# Shaping a minibinder for a macro domain

The target is a macro domain-containing protein from Pseudomonadota.

Target sequence: MSTPEIIFVFGSNVNGFHAGGAARYALDHYGAIWGAGYGLQGNAYAIPTMDHEMQTLSVDAIADHVAEFISFARERQQMSFLVTAIGCGIAGHDPADIGPLFAGVPENVFLSGKLTAALR

Starting binder: MLREKLEKIHREILEIFVKKGKIAYSPSQIDRLSSAYASRLAEIVEKRPEKESLVLESETEDIVKRASRVAEGSEEDFLDFVSIEIGIINEQ

Structure prediction before any mutation:
């Protein structure tokens, strides 16, 4: 078995303009790709939380993207996913609204303390 | 062995964060992440042996002190701390 990969999961805009916050960190350090707004890129995974006009996506729209991420993570147990508090920074959502979207994630998904606190 | 040393260090860090209530990882999650982190850093050193001193210095005294400060403060999430450490080492 090859060495397990550690994947940095960050909140993005759909255009992939990784200019600040966790997106900029993913660009600088985890191989995120400028112009790629969703999915696995390098050792990072983008979950869209803002639209193409830099407007915050609704919690329901983010939920769809999170469900896609969870399905992706379940299929890749050799990867470990470090999930930031997506949607709670620039996008402005309360962790109490975002945390429940991650209920029941597999053991290879490592949620930030802000998100796990919201699940209680 | 370098891998074993790194795994022990990162287990200790993760256990500090759990004890301080910053993360809620299960014992199996702690095992998985500490092993993955150690394997990733050891792989970097295997490909770039000149980085061994940097990895060891970064991971021993300074990382434990930094983890303790982060665990006591509210300024950084543990995930941000670990991600920054991995990213910096990966780039060097």
């Amino acid at each position: 078995m090859s060495t397990p990969e550690i994947i940095f999961v960050f909140g993005s805009n759909v255009n992939g303009f990784h200019a600040g916050g966790a997106a900029r960190y993913a660009l600088d350090h985890y191989g995120a790709i400028w112009g790629a707004g969703y999915g696995l890129q390098g050792n990072a995974y983008a979950i869209p939380t803002m639209d193409h006009e830099m407007q915050t996506l609704s919690v329901d729209a983010i939920a769809d993207h999170v469900a896609e991420f969870i399905s992706f993570a379940r299929e890749r147990q050799q990867m470990s996913f470090l999930v930031t508090a997506i949607g709670c920074g620039i996008a402005g959502h309360d962790p109490a609204d975002i945390g429940p979207l991650f209920a029941g994630v597999p053991e290879n998904v490592f949620l930030s303390g802000k998100l796990t606190a919201a699940l209680r | 062995m370098l891998r074993e040393k790194l795994e022990k260090i990162h287990r200790e860090i993760l256990e500090i964060f759990v004890k301080k209530g910053k993360i809620a990882y299960s014992p199996s999650q702690i095992d998985r992440l500490s092993s993955a982190y150690a394997s990733r850093l050891a792989e970097i050193v295997e490909k770039r042996p000149e980085k061994e001193s940097l990895v060891l210095e970064s991971e021993t005294e300074d990382i434990v002190k930094r983890a303790s400060r982060v665990a006591e403060g509210s300024e950084e999430d543990f995930l941000d701390f670990v991600s920054i450490e991995i990213g910096i080492i990966n780039e060097q």

All structures and binding effects described here are computed, and none has been measured.

## Helix 2 and the target's strands

The first mutant swaps binder Gln29 to Met, Arg32 to Lys, Leu33 to Ile and Glu85 to Arg, and is computed to be unfavorable. No reliable binding mode emerges. In helix 2 of the starting design, Gln29 and Arg32 hydrogen-bond to the backbone of target Glu107 and Gln77, respectively, and join Leu33 around target Phe110. Glu85, in helix 5, has no lasting contact. Disturbing the Phe110 cluster is a plausible cause, though no single swap can be blamed.

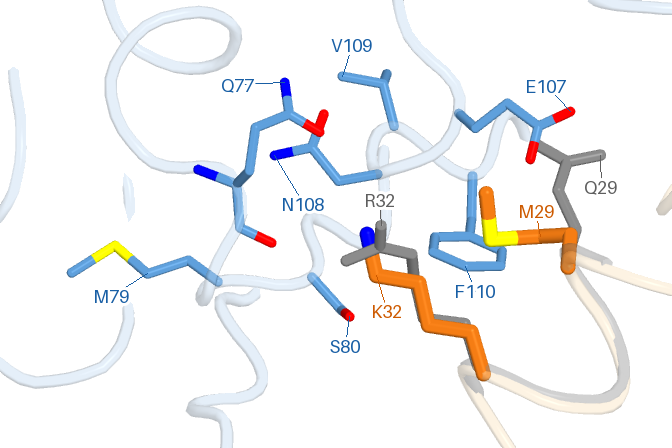
Gln29 to Met and Arg32 to Lys are overlaid on the earlier pose near target Gln77, Glu107 and Phe110, with old side chains gray, new ones orange and target residues blue. In every panel, a dashed line is a polar contact in that particular model; the description keeps to bonds found in a majority of the models.

Swapping Leu33 to Asp alone is predicted to diminish binding. The model again cannot place the binder with confidence. Leucine lies against target Leu82 and Phe110, a greasy surface that probably cannot compensate a carboxylate for the water it sheds.

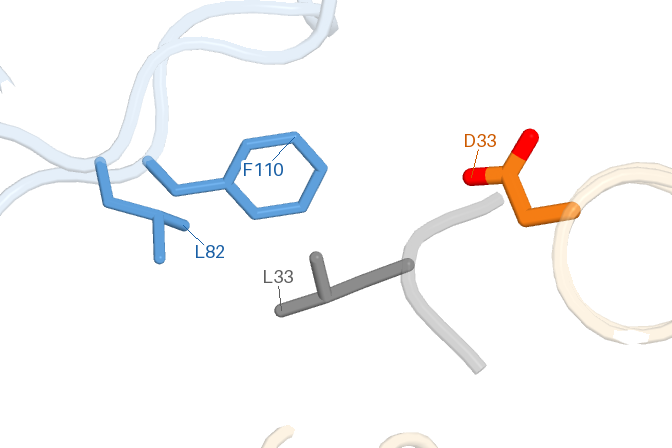
Leu33 to Asp is overlaid on the earlier pose beside target Leu82 and Phe110.

Tyr37 to Leu, a turn further along, is predicted to boost binding, and this mutant becomes the current lead. Both side chains touch target Ile6, which may prefer a compact aliphatic partner. Elsewhere, binder Tyr25 gains a hydrogen bond to the backbone of target Leu111, while Ser83 and Ile86 lose side-chain contact with target Tyr30 and Ile6, respectively.

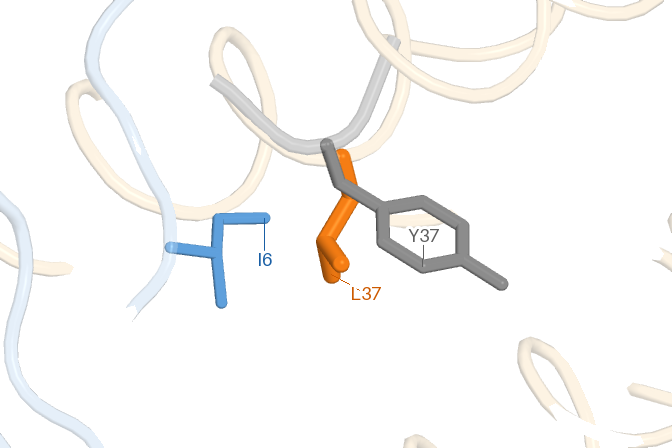
Tyr37 to Leu is shown beside target Ile6.

## Helix 5 and the flanking loops

Pairing Glu43 to Tyr with Leu79 to Ile is computed to be highly favorable, and both swaps are carried forward. Position 43, in helix 2, goes from grazing target Thr3 to having no stable partner. In helix 5, Ile79 keeps leucine's contacts with target Leu82 and Ser112 and trades Val83 for Thr84, Phe110 and Leu111. Binder Gly87 and Asn90 also gain hydrogen bonds to target His29. Isoleucine's branching may fit the strands better, but neither swap is tested alone.

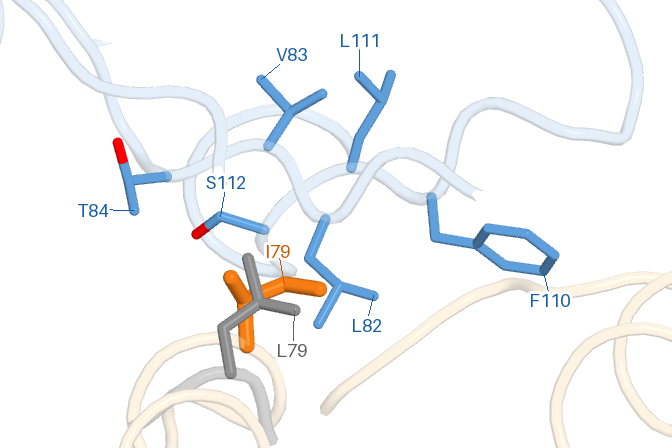
Leu79 to Ile is shown among target Leu82, Val83, Thr84, Phe110, Leu111 and Ser112.

Ser26 to Glu with Asp80 to Arg is predicted to diminish binding sharply. The binder's placement becomes uncertain. Loop residue Ser26 normally hydrogen-bonds to target Glu107, and Asp80 in helix 5 brushes target Lys114. Each swap brings like charges together, so either could be repulsive.

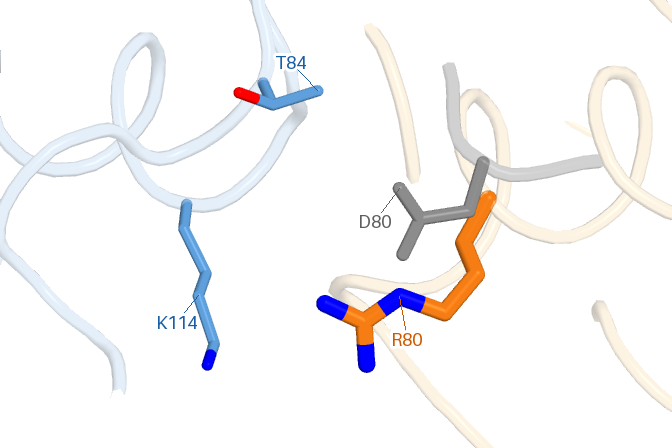
Asp80 to Arg is shown near target Thr84 and Lys114.

Asp77 to Gln plus Ser83 to Ile is also computed to be very unfavorable. No dependable complex is found. Asp77, in a loop, had hydrogen-bonded to target Ser112 and touched Lys114, while Ser83 in helix 5 had sat against target Phe8, with a backbone hydrogen bond to Tyr30. Lost charge at 77 or crowding at 83 could be responsible.

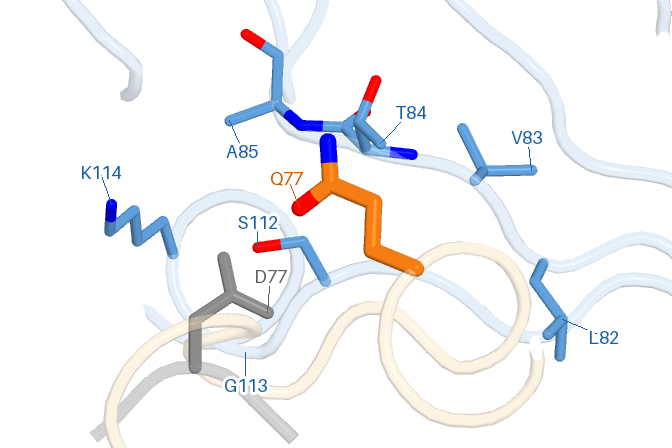
Asp77 to Gln is overlaid on the earlier pose near target Ser112, Gly113 and Lys114.

Ile84 to Ala, in helix 5, is computed to be about neutral and is not kept. A backbone hydrogen bond to target Tyr25 gives way to a glancing contact, suggesting that neither this bond nor the larger side chain contributes much.

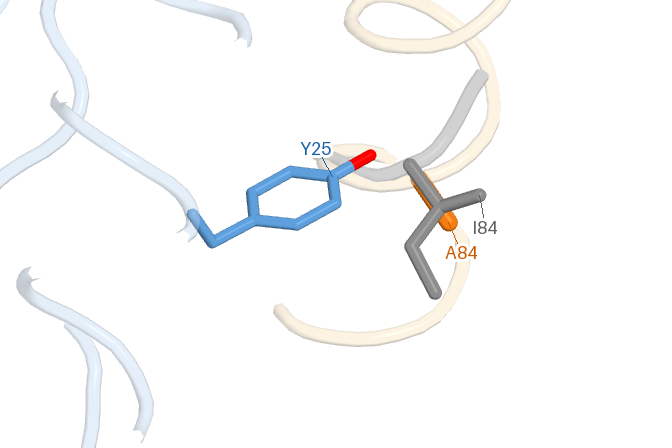
Ile84 to Ala is shown beside target Tyr25.

## Around target Phe110

Swapping binder Tyr25 to Phe and Leu33 to Ile is predicted to diminish binding. Both still touch target Phe110. However, phenylalanine lacks the hydroxyl, and the loop's hydrogen bond to the backbone of target Leu111 disappears. Ile33 also fails to reach target Leu82. Even conservative swaps can remove useful contacts, though their separate costs are unknown.

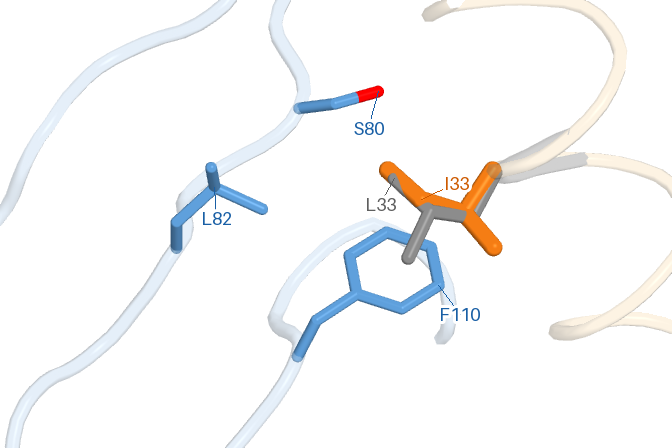
Leu33 to Ile is shown with target Ser80, Leu82 and Phe110.

For Arg32 to Ile with Leu33 to Gln, the computed effect is strongly unfavorable. The model finds no convincing arrangement. Isoleucine cannot replace arginine's hydrogen bond to the backbone of target Gln77, and glutamine brings a polar amide to the surface formed by target Leu82 and Phe110. Both mismatches may count.

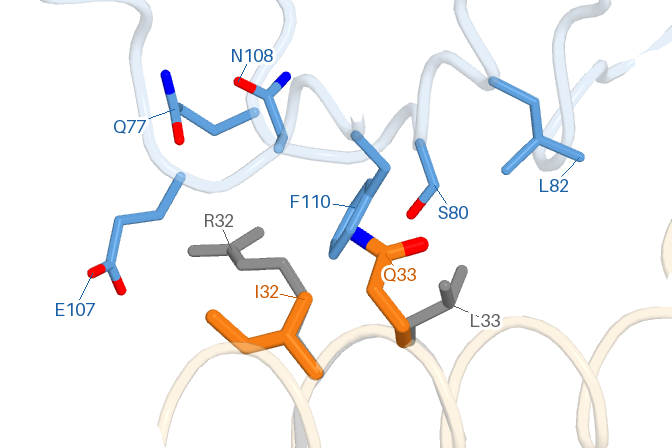
Arg32 to Ile and Leu33 to Gln are overlaid on the earlier pose near target Gln77, Leu82, Asn108 and Phe110.

## Helices 1 and 3

Leu14 to Ile in helix 1, with Glu59 to Leu in helix 3, is predicted to boost binding, so the pair joins the current lead. Neither position holds a contact with the target before or after, and binder Leu33 loses touch with target Leu82. The contacts do not explain the gain.

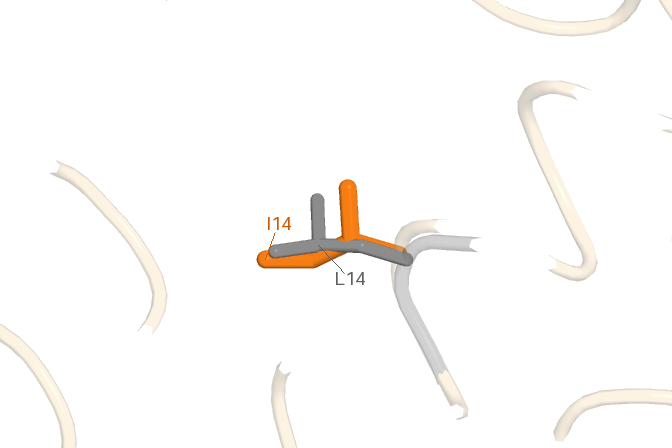
Leu14 to Ile is shown with no target residue near enough to draw.

## Along helix 5

Asp77 to Tyr together with Ile84 to Gly is computed to be highly unfavorable. The hydrogen bond from position 77 to target Ser112 vanishes, and nearby Ile79 loses target Thr84, Phe110 and Leu111. Gly84 keeps the backbone bond to target Tyr25, though glycine can loosen a helix. Asp77 may help seat Ile79, but this mutant cannot separate the two effects.

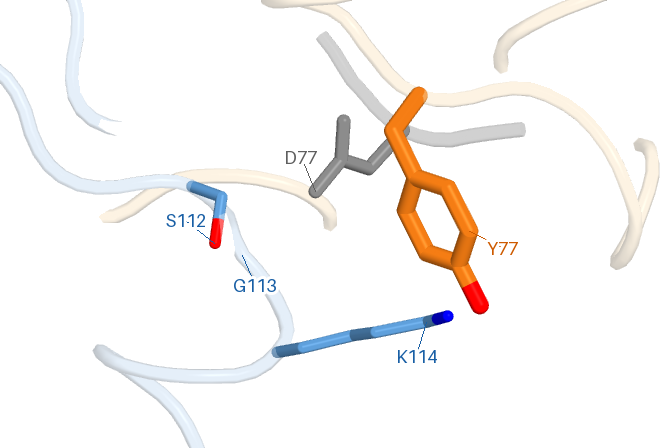
Asp77 to Tyr is shown near target Ser112, Gly113 and Lys114.

Tried on the current lead, Ile84 to Ala again leaves predicted binding essentially unchanged and is set aside. Its hydrogen bond to target Tyr25 fades as before, while binder Val82 comes into contact with target Leu82.

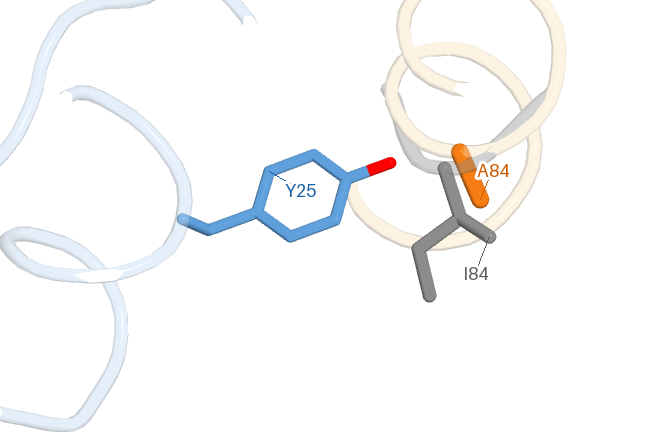
Ile84 to Ala is shown next to target Tyr25.

The next mutant combines Met1 to Ser, Val82 to Ile, Ile84 to Ala and Ile89 to Met; it is computed to be favorable and becomes the current lead. Positions 1 and 89 have no steady target partner, and Ala84 only skims target Tyr25. Ile82 rests against target Leu82, which valine had scarcely reached. Binder Ser83 regains side-chain contact with target Tyr30, while Gly87 loses its bond to His29. Isoleucine's extra carbon is a plausible contributor, although it is never isolated.

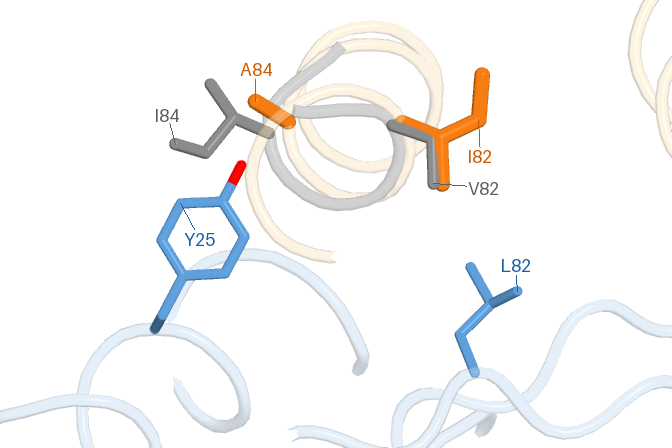
Val82 to Ile and Ile84 to Ala are shown with target Tyr25 and Leu82.

Ser83 to Phe is predicted to diminish binding. The ring meets the same target residues, Phe8 and Tyr30, and the backbone hydrogen bond to Tyr30 survives. The contacts give no clear cause, but a site with little spare room would fit both this result and the earlier Ile83 mutant.

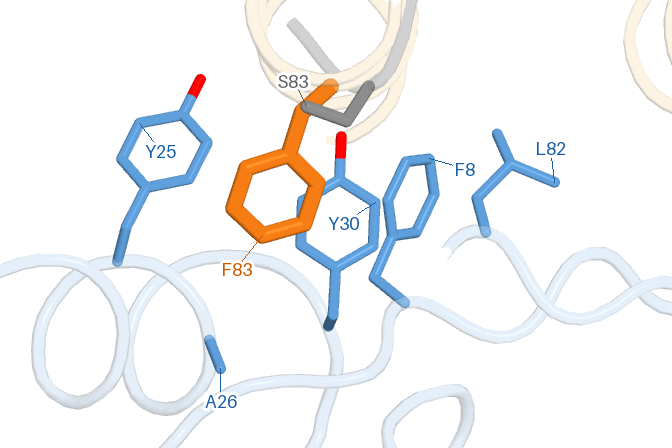
Ser83 to Phe is shown among target Phe8, Tyr25, Tyr30 and Leu82.

## Both contact helices and the rim

A large drop in binding is predicted for Gln29 to Asn, Arg40 to Tyr, Ile79 to Arg and Ile82 to Trp together. The binder adopts a different pose. Position 29 abandons target Glu107, Val109 and Phe110 for Pro4, and position 40 moves from target Ile6 to Phe8 and Tyr25. Arg79 and Trp82 make no lasting contact, probably because a charge and a bulky ring fit poorly where isoleucines met target Leu82.

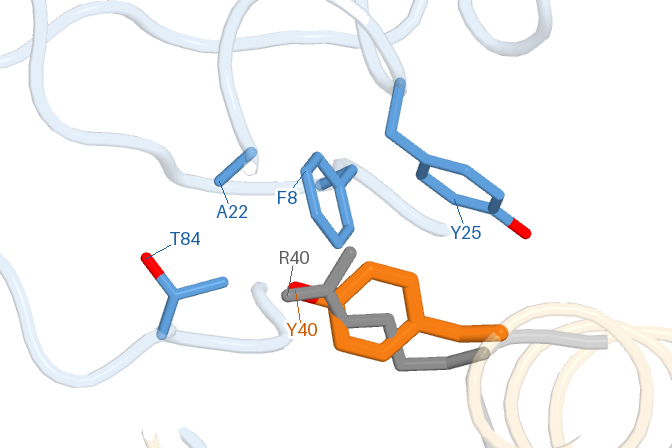
Arg40 to Tyr is shown near target Phe8 and Tyr25, with the old binder overlaid on the new pose.

Leu37 to Arg with Glu91 to Tyr is computed to be markedly unfavorable. Arg37 still touches target Ile6, but brings charge to a nonpolar patch. In the terminal loop, Tyr91 only grazes target His29, to which glutamate had hydrogen-bonded. Binder Arg40, Ile82 and Ser83 also lose contacts, and new ones from Ala36 apparently do not compensate.

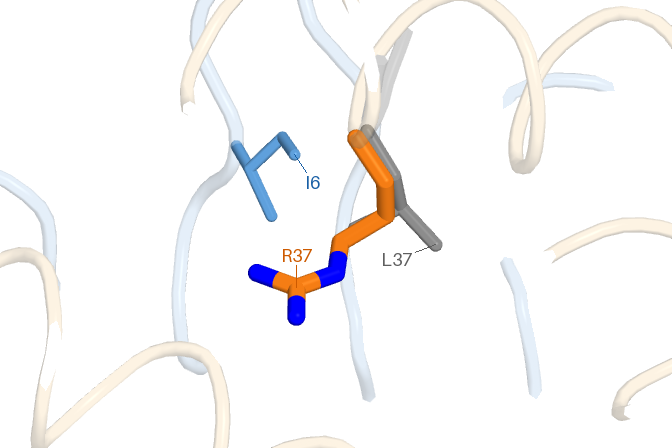
Leu37 to Arg is shown beside target Ile6.

Ile23 to Glu plus Ile88 to Met is computed to be roughly neutral and is not adopted. Loop residue 23, previously at the fringe of the interface, now hydrogen-bonds to the backbone of target Gly113. Position 88 in helix 5 still just brushes target Tyr25. Binder Glu75 and Asp77 gain hydrogen bonds too, but Ile79 loses target Val83 and Ser83 loses side-chain contact with target Tyr30, so gains and losses may cancel.

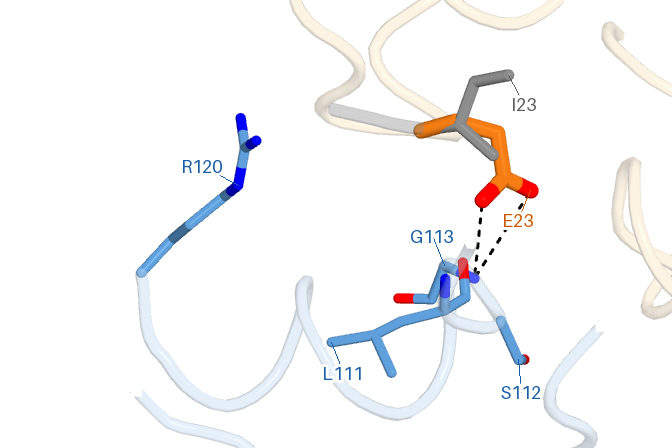
Ile23 to Glu is shown near target Leu111, Ser112, Gly113 and Arg120.

## What the target asks of a binder

The best design overall is the lead that acquired Ser1, Ile82, Ala84 and Met89, on top of Ile14, Leu37, Tyr43, Leu59 and Ile79. It is predicted to bind far better than the starting design, with a confidently modelled interface.

Final binder: SLREKLEKIHREIIEIFVKKGKIAYSPSQIDRLSSALASRLAYIVEKRPEKESLVLESLTEDIVKRASRVAEGSEEDFIDFISAEIGIMNEQ

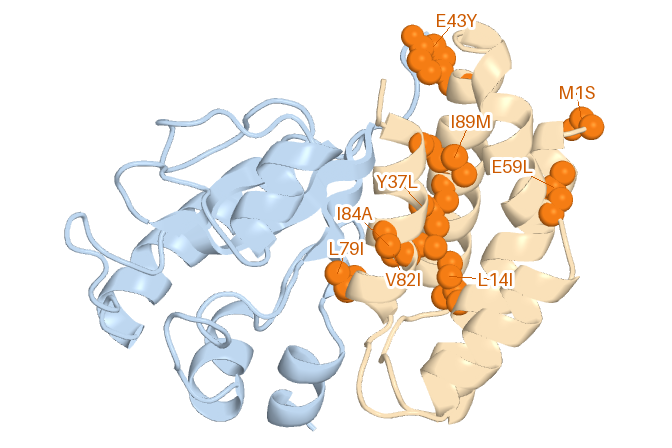
The final complex shows the target in pale blue and the binder in pale orange, with side chains that differ from the start as orange spheres.

The predictions favor medium-sized aliphatic side chains against the target's strands: Leu33 on Phe110, Leu37 and Ile86 on Ile6, and Ile79 and Ile82 on Leu82. Beside target Phe8 and Tyr30, they favor the small Ser83.

Around this core, they favor retaining the hydrogen-bonding side chains, although these were changed only in combination with other swaps. Binder Tyr25, Gln29 and Arg32 bond to the target's backbone while enclosing Phe110. Ser26 pairs with target Glu107, Asp77 with Ser112, and Glu91 with His29. Binder position 84 tolerates either isoleucine or alanine.

The computed results argue against charged or polar groups on the nonpolar patches, bulk at binder position 83, and like charges facing target Glu107 or Lys114. Extra hydrogen bonds at the rim bring no predicted benefit when core contacts slip at the same time.